Researcher: The target is a type II toxin-antitoxin system death-on-curing family toxin from Komagataeibacter, with this sequence: MNEPEFLEVDAVLFLHDCALREYGGAQGIKSADLLHSALDRPLNRYHYADPVPVDLFDIAAAYAFGIAGNHPFNDANKRTGWACCVLFLKANGQNVAITAPDVVERMVALVERKIDETEFAIWLRKHQLP

The starting design is a minibinder of 81 residues: MTEEELDKAIEKAVEVAKEELRKEFAGFDEDDEDVPDIRYIILAADMLVKGAEIARENGVSKEQVYRAIAKALEKYIRERR

This is the structural model for those sequences.
């Protein structure tokens, strides 16, 4: 695949702020190190994809898992993780159509390790729009 | 481009994105669960993509675009209640 457009930290922080505006919650970054680690995960997924190739959905899943799982913010980590997953896909020309209850169920399952990133990516891929 | 022109361009883009989102979720209930949050987040993501394009085409900073998007999205939240 061609090199995708990765998210900049300022876009991630903007989406986090958006998530807080909807439901409220404690503002702020809990750990800058965990945030940087979470944002490195999709880059590593792409750059160290050898010998197994990756697609946009694999990288998007890494955003969802990295942010929601590492818990870099005081609040809204799952919502921010999902938002970054969606933004990455949209920035690279891909959209998904998934109901809110399905998103909540899958994000909880991902964070609780009931499904892994590969299974999450398969689920994303099944819901892609043309 | 002036701040006022940017605000108008972003508000127009929000209205277009809202209409596209409404079509994608036609028949979907507006329950009190996470539905509003998902629509808002998708709208915010759309606006970051469209806003980046506007910034490139008009030579405005990302900070100006983020401010304009945040302003337009606050209106969206108020209207949903």

How does it sit on the toxin?

Modeller: All structures and binding outcomes here are computed predictions, with nothing measured in an assay. The binder's second helix lays Ile38, Ile41, Ala45 and Leu48 along a largely hydrophobic surface that includes the target's Phe14, Ala19, Trp82, Ala83 and Leu87. The third helix also covers target Phe14, and forms salt bridges with the target's Glu8, Asp10 and Arg21.

Researcher: What happens with serine in place of Ala70, a third-helix residue resting against target Phe14?

Modeller: Predicted affinity is about the same, so the starting design stays. The serine hydrogen-bonds to target Arg21, but that may only repay the cost of taking its hydroxyl out of water.

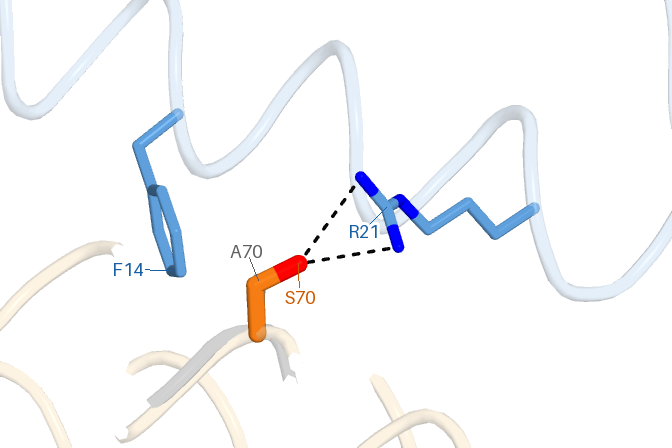
Serine (orange) in place of binder Ala70 (gray), with target Phe14 and Arg21 in blue. Each close-up shows one of several predicted models, with close polar atoms joined by dashes; a bond that most other predictions lack is treated as absent in the text.

Researcher: And tyrosine in place of Pro36, which sits in the second helix without a lasting target contact?

Modeller: The calculation has no real preference, and proline stays. The ring reaches target Glu22 while binder Asp37 loses touch with that residue, so one contact may simply replace another.

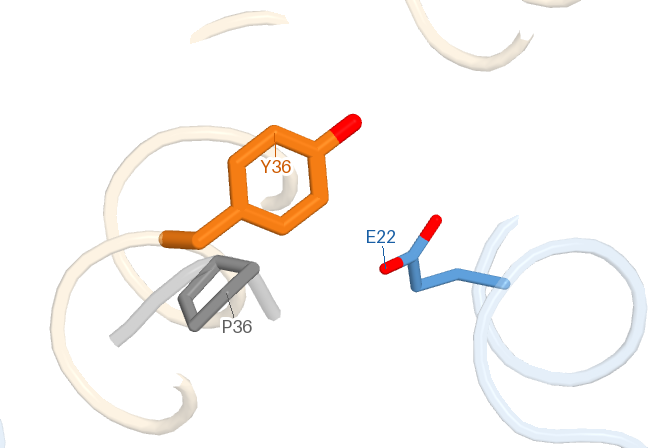
Tyrosine in place of binder Pro36, with target Glu22.

Researcher: In the same helix, Ile42 only grazes the target's Val86 and Lys90. What about asparagine in its place?

Modeller: That is computed to be favorable, and the variant becomes the best design so far. Asn42 hydrogen-bonds to target Trp82 and settles against target Val86, which binder Ala45 now meets too. The amide probably suits this spot because tryptophan, though mostly hydrophobic, offers a ring NH that isoleucine cannot pair with.

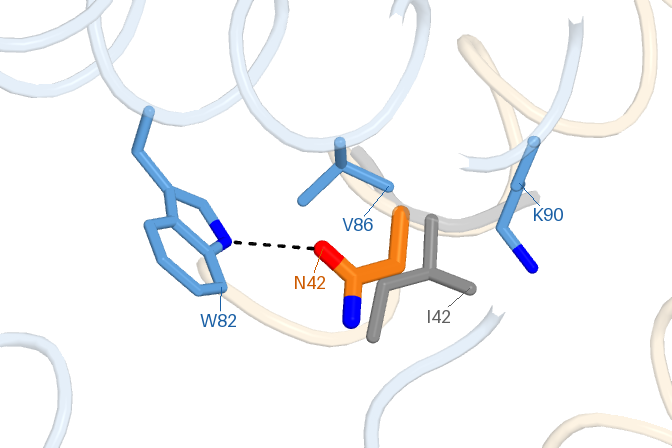
Asparagine in place of binder Ile42, with target Trp82, Val86 and Lys90.

Researcher: Building on that, what about alanine in place of Lys62, the third-helix residue that forms salt bridges with target Glu8 and Asp10?

Modeller: Predicted affinity is lower, so the edit is dropped. Alanine makes no persistent contact, and binder Tyr66 loses its hydrogen bond to target Asp10. This acidic patch seems to need a positive partner.

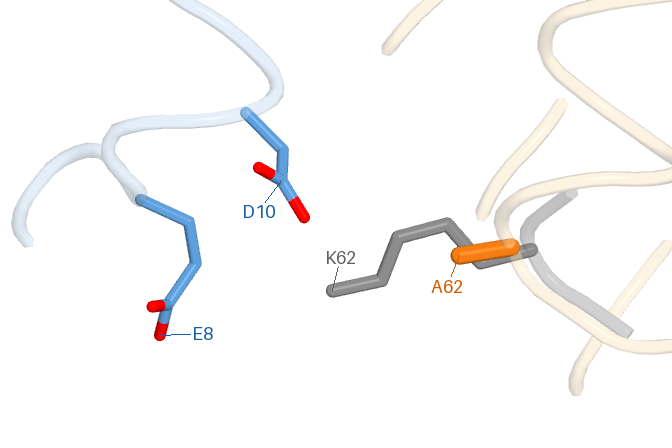
Alanine in place of binder Lys62, with target Glu8 and Asp10.

Researcher: And tyrosine in place of Lys62, facing the same acidic pair?

Modeller: It is disfavored by the calculation, and lysine stays. Tyrosine finds no stable hold, and the salt bridges and binder Tyr66's bond to target Asp10 again disappear. Size apparently cannot substitute for charge.

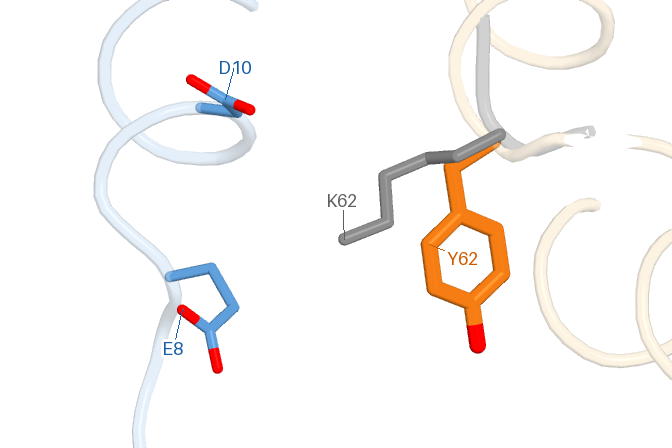
Tyrosine in place of binder Lys62, with target Glu8 and Asp10.

Researcher: What does isoleucine do in place of Asp32, a loop residue that brushes target Pro101?

Modeller: It leaves predicted binding essentially level and is not kept. The isoleucine does not engage the target consistently, so its hydrophobic surface presumably has little to bury against.

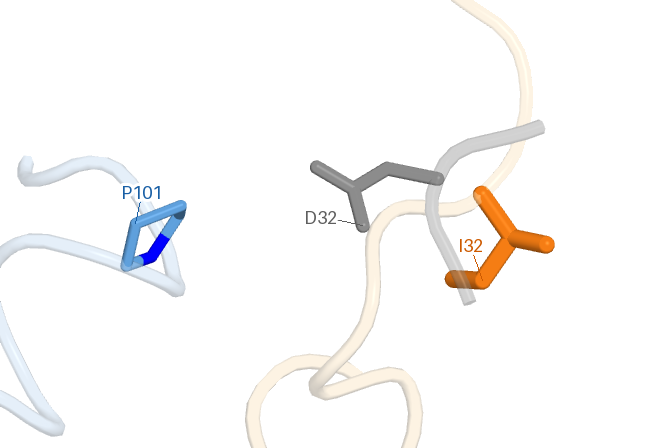
Isoleucine in place of binder Asp32, with target Pro101.

Researcher: How about leucine in place of Ile41, which lies against target Ala19 and Ala83 from the second helix?

Modeller: This brings a predicted gain, and Leu41 joins Asn42 in the best design so far. Leucine keeps both alanine contacts and also reaches target Arg79. Elsewhere, binder Phe25 meets target Ala100, and binder Ile38 meets target Val104. Leucine is the same size as isoleucine but branches farther from the backbone, which may fit this site better and generally suits a helix.

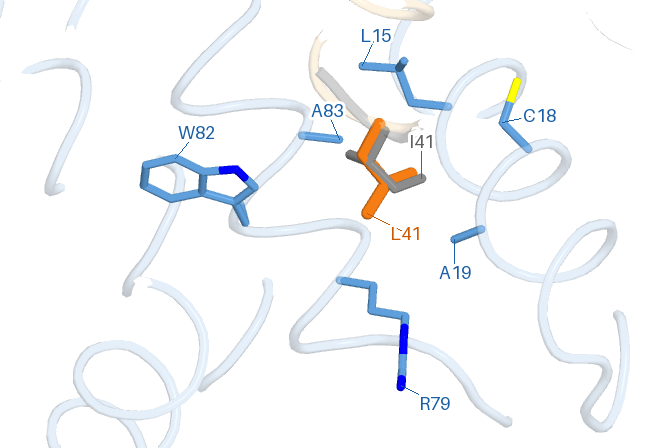
Leucine in place of binder Ile41, with target residues including Ala19, Arg79, Trp82 and Ala83.

Researcher: In the first helix, Lys23 has only glancing contact with target Ala97 and Leu129. What about arginine in its place?

Modeller: Predicted affinity hardly moves, so lysine remains. Arginine merely skims target Ala97, and the position is probably too peripheral for this exchange to matter.

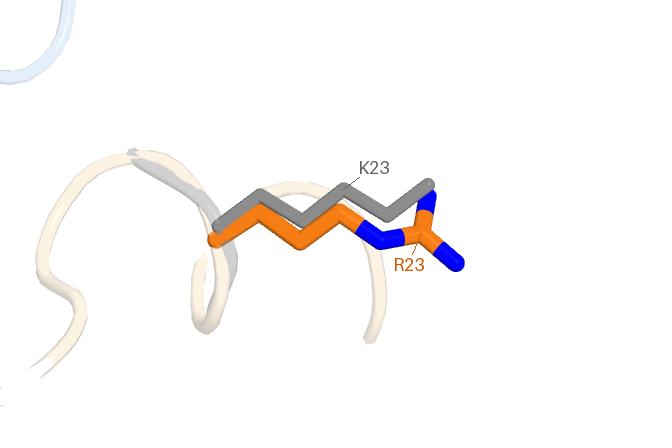
Arginine in place of binder Lys23, with no target residue near enough to show.

Researcher: What about tryptophan in place of Leu41, now set among target Ala19, Arg79 and Ala83?

Modeller: The predicted loss is large, and leucine stays. Tryptophan touches those same residues and adds target Cys18, but binder Glu24 loses its salt bridge to target Lys90 and its backbone hydrogen bond to target Ile98. The bulky ring likely shifts how the binder sits, adding local contact at the expense of distant bonds.

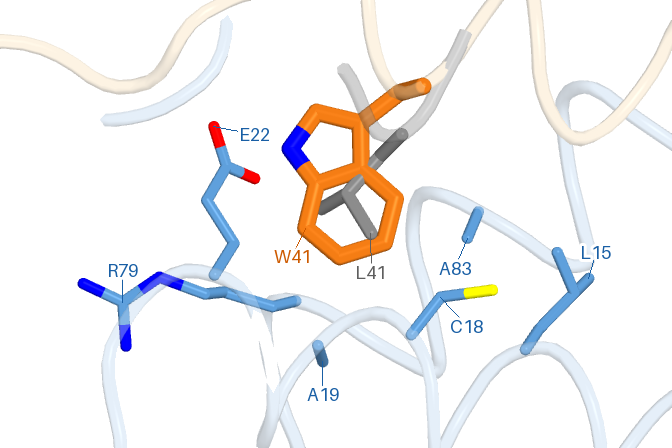
Tryptophan in place of binder Leu41, with target residues including Cys18, Ala19, Arg79 and Ala83.

Researcher: Near the binder's end, Arg80 forms a salt bridge with target Glu22. How does lysine fare in its place?

Modeller: The edit is computed to be neutral and is left behind. Lysine does not maintain the bridge, which suggests that this pairing contributes little.

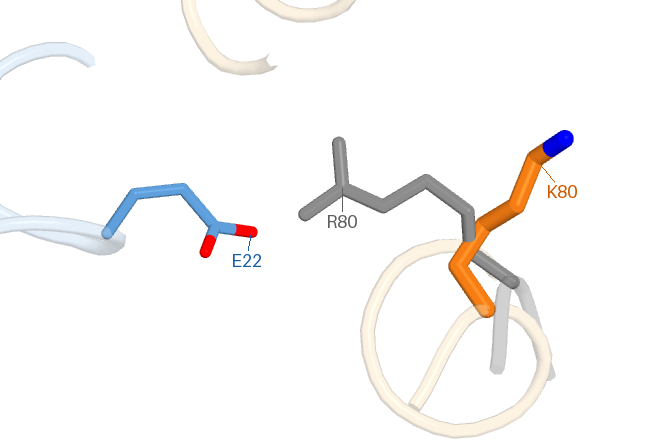
Lysine in place of binder Arg80, with target Glu22.

Researcher: And aspartate in place of Glu74, the third helix's salt-bridge partner for target Arg21?

Modeller: There is no appreciable predicted change, so glutamate stays. The shorter acid still pairs with target Arg21, which probably explains the tie.

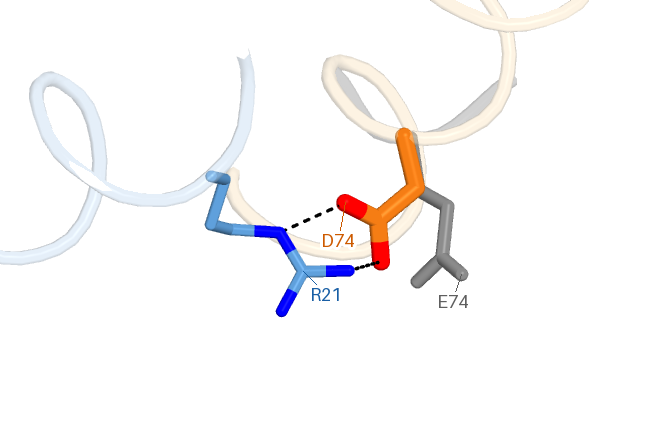
Aspartate in place of binder Glu74, with target Arg21.

Researcher: What comes of leucine in place of Phe28, a loop residue leaning on target Thr99?

Modeller: The calculation rates the two about equally, and the edit is not adopted. Leucine only just reaches target Thr99, so the ring's fuller contact seems to be worth little.

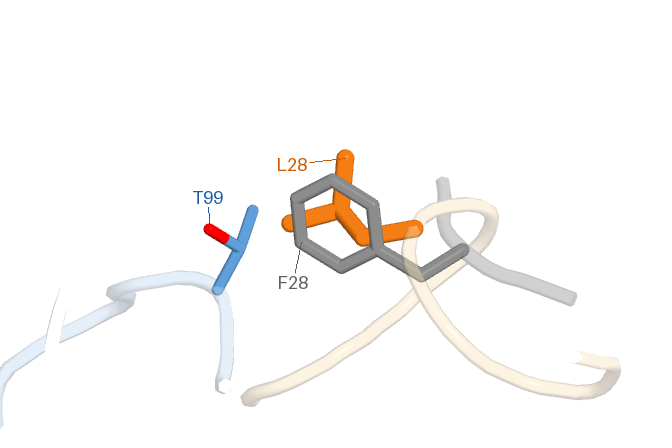
Leucine in place of binder Phe28, with target Thr99.

Researcher: In the first helix, Glu24 has a salt bridge to target Lys90, a hydrogen bond to target Asn95 and a backbone pairing with target Ile98. What about valine in its place?

Modeller: Predicted affinity is far lower, so glutamate is retained. Valine makes none of those bonds and only brushes target Ala97 and Ile98, while binder Asn42 and Ala45 lose contact with target Val86. The glutamate's polar bonds may help hold the wider interface in position.

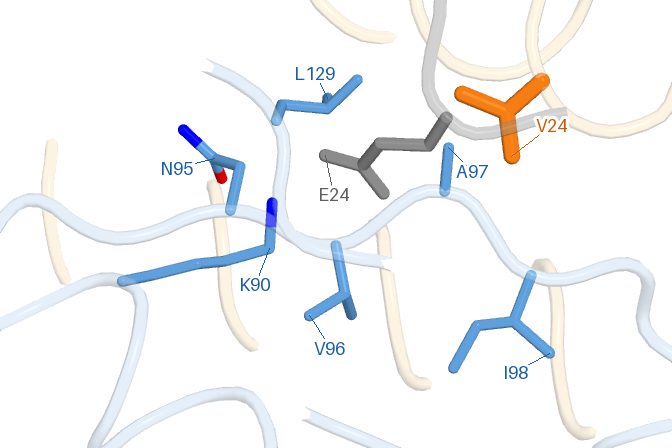
Valine in place of binder Glu24, with target residues including Lys90, Asn95, Ala97 and Ile98.

Researcher: How about tryptophan in place of Ala45, where the second helix meets target Val86 and Leu87?

Modeller: That is computed to be strongly unfavorable, and alanine stays. The binder can no longer be placed reliably on the target, so there are no new contacts to describe. Most likely the helices lie too close here to admit so large a ring.

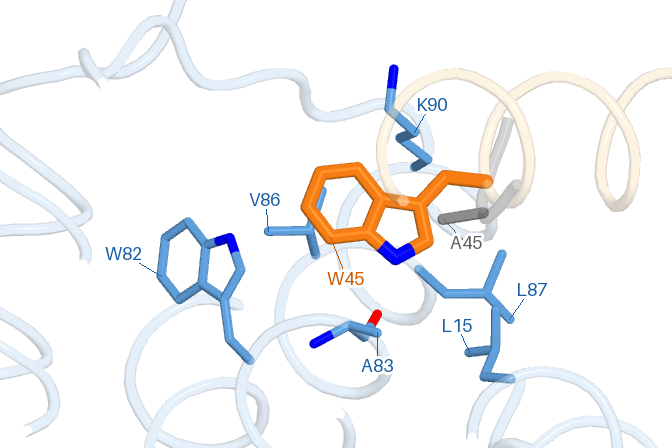
Tryptophan in place of binder Ala45, with target residues including Trp82, Val86 and Leu87.

Researcher: Its neighbor Asp46 lies against target Lys90 and forms a salt bridge with it. What does asparagine do in its place?

Modeller: Predicted binding is much the same, and aspartate remains. Asparagine keeps the contact without the salt bridge. The charge may be dispensable because binder Glu24 also pairs with that lysine.

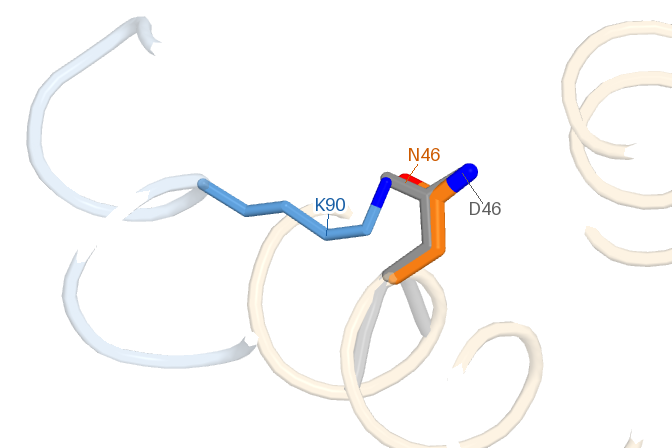
Asparagine in place of binder Asp46, with target Lys90.

Researcher: What about glutamine in place of Phe28, the loop residue against target Thr99?

Modeller: The calculation favors it, so the best design so far now carries Gln28 alongside Leu41 and Asn42. Glutamine still touches target Thr99 and hydrogen-bonds to the backbone of target Ile98 and Ala100. The surroundings adjust: binder Asp34 meets target Ala100 and Val104, while binder Glu24 gives up its backbone bond and binder Phe25 leaves target Thr99 and Ala100. This target loop probably rewards an amide that can pair with its exposed backbone, which neither a phenylalanine nor a leucine side chain can do.

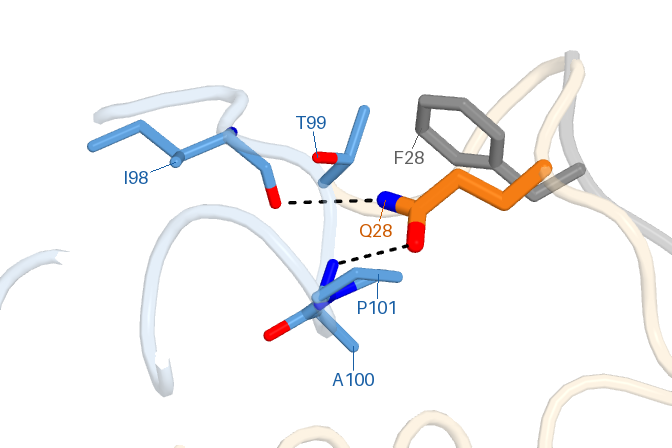
Glutamine in place of binder Phe28, with target Ile98, Thr99, Ala100 and Pro101.

Researcher: And arginine in place of Lys62, which still bridges to target Glu8 and Asp10?

Modeller: Predicted affinity holds steady, and lysine is kept. Arginine forms a salt bridge with target Asp10 alone. Taken with the alanine and tyrosine variants, this suggests that a positive charge reaching the patch matters more than which side chain carries it.

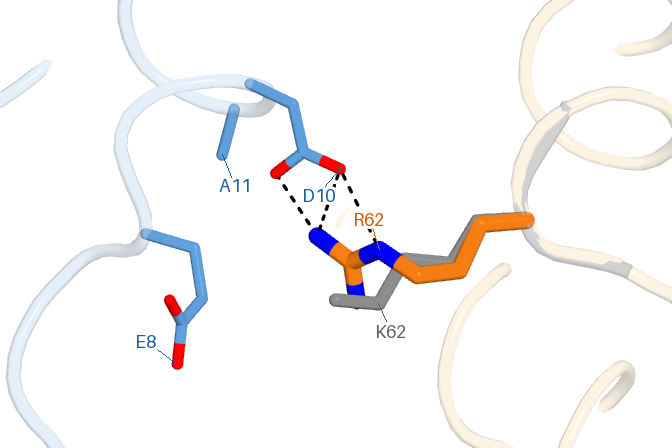
Arginine in place of binder Lys62, with target Glu8, Asp10 and Ala11.

Researcher: What about valine in place of Ile77, a third-helix residue in faint contact with target Glu22?

Modeller: Neither a gain nor a loss is predicted, so isoleucine stays. Valine rests against target Glu22, but a small nonpolar contact with a charged residue probably adds little.

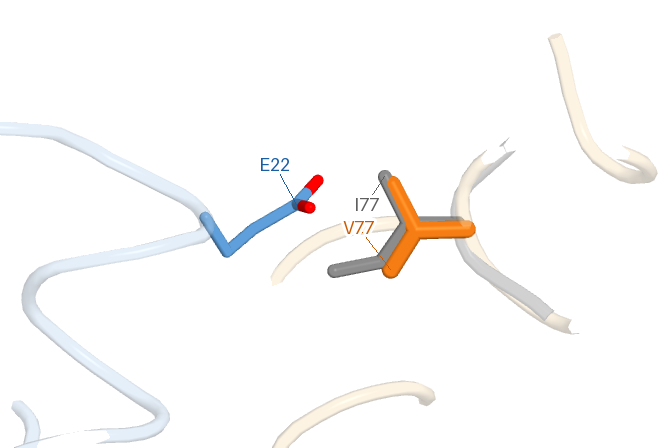
Valine in place of binder Ile77, with target Glu22.

Researcher: Which design is best overall?

Modeller: The one with glutamine in place of Phe28, leucine in place of Ile41 and asparagine in place of Ile42. Its predicted affinity is far higher than the starting design's, and its interface is modelled with confidence. Its sequence is: MTEEELDKAIEKAVEVAKEELRKEFAGQDEDDEDVPDIRYLNLAADMLVKGAEIARENGVSKEQVYRAIAKALEKYIRERR

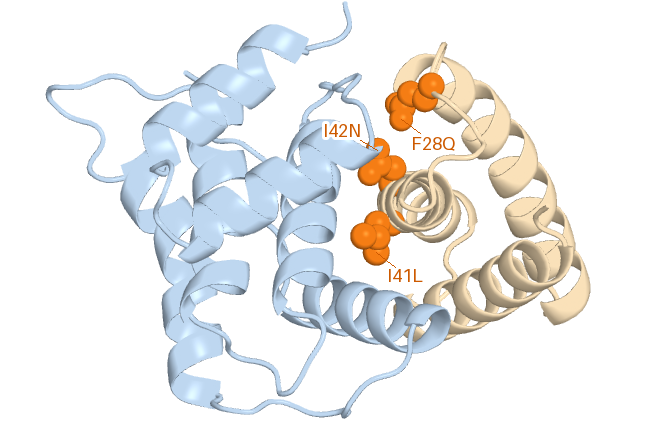
The whole final complex, with the target pale blue, the binder pale orange, and binder Gln28, Leu41 and Asn42 as orange spheres.

Researcher: So what does this target want from a binder?

Modeller: The predictions favor a closely fitted helix across its hydrophobic face, with leucine at binder position 41 and a small residue such as alanine at 45. Binder Leu48, Val49, Tyr66 and Ile69 extend that surface in the model, though no variant tests them.

Around this core, the predictions favor polar side chains with specific partners: asparagine at binder position 42 for target Trp82, glutamine at 28 for the backbone of target Ile98 and Ala100, glutamate at 24 for target Lys90 and Asn95, and lysine or arginine at 62 for the acidic patch around target Asp10.

They disfavor tryptophan at binder positions 41 and 45, valine at 24, and removing the positive charge at 62. The salt bridges from binder positions 46 and 80 each appear dispensable, and an extra contact at the rim does not by itself raise predicted affinity.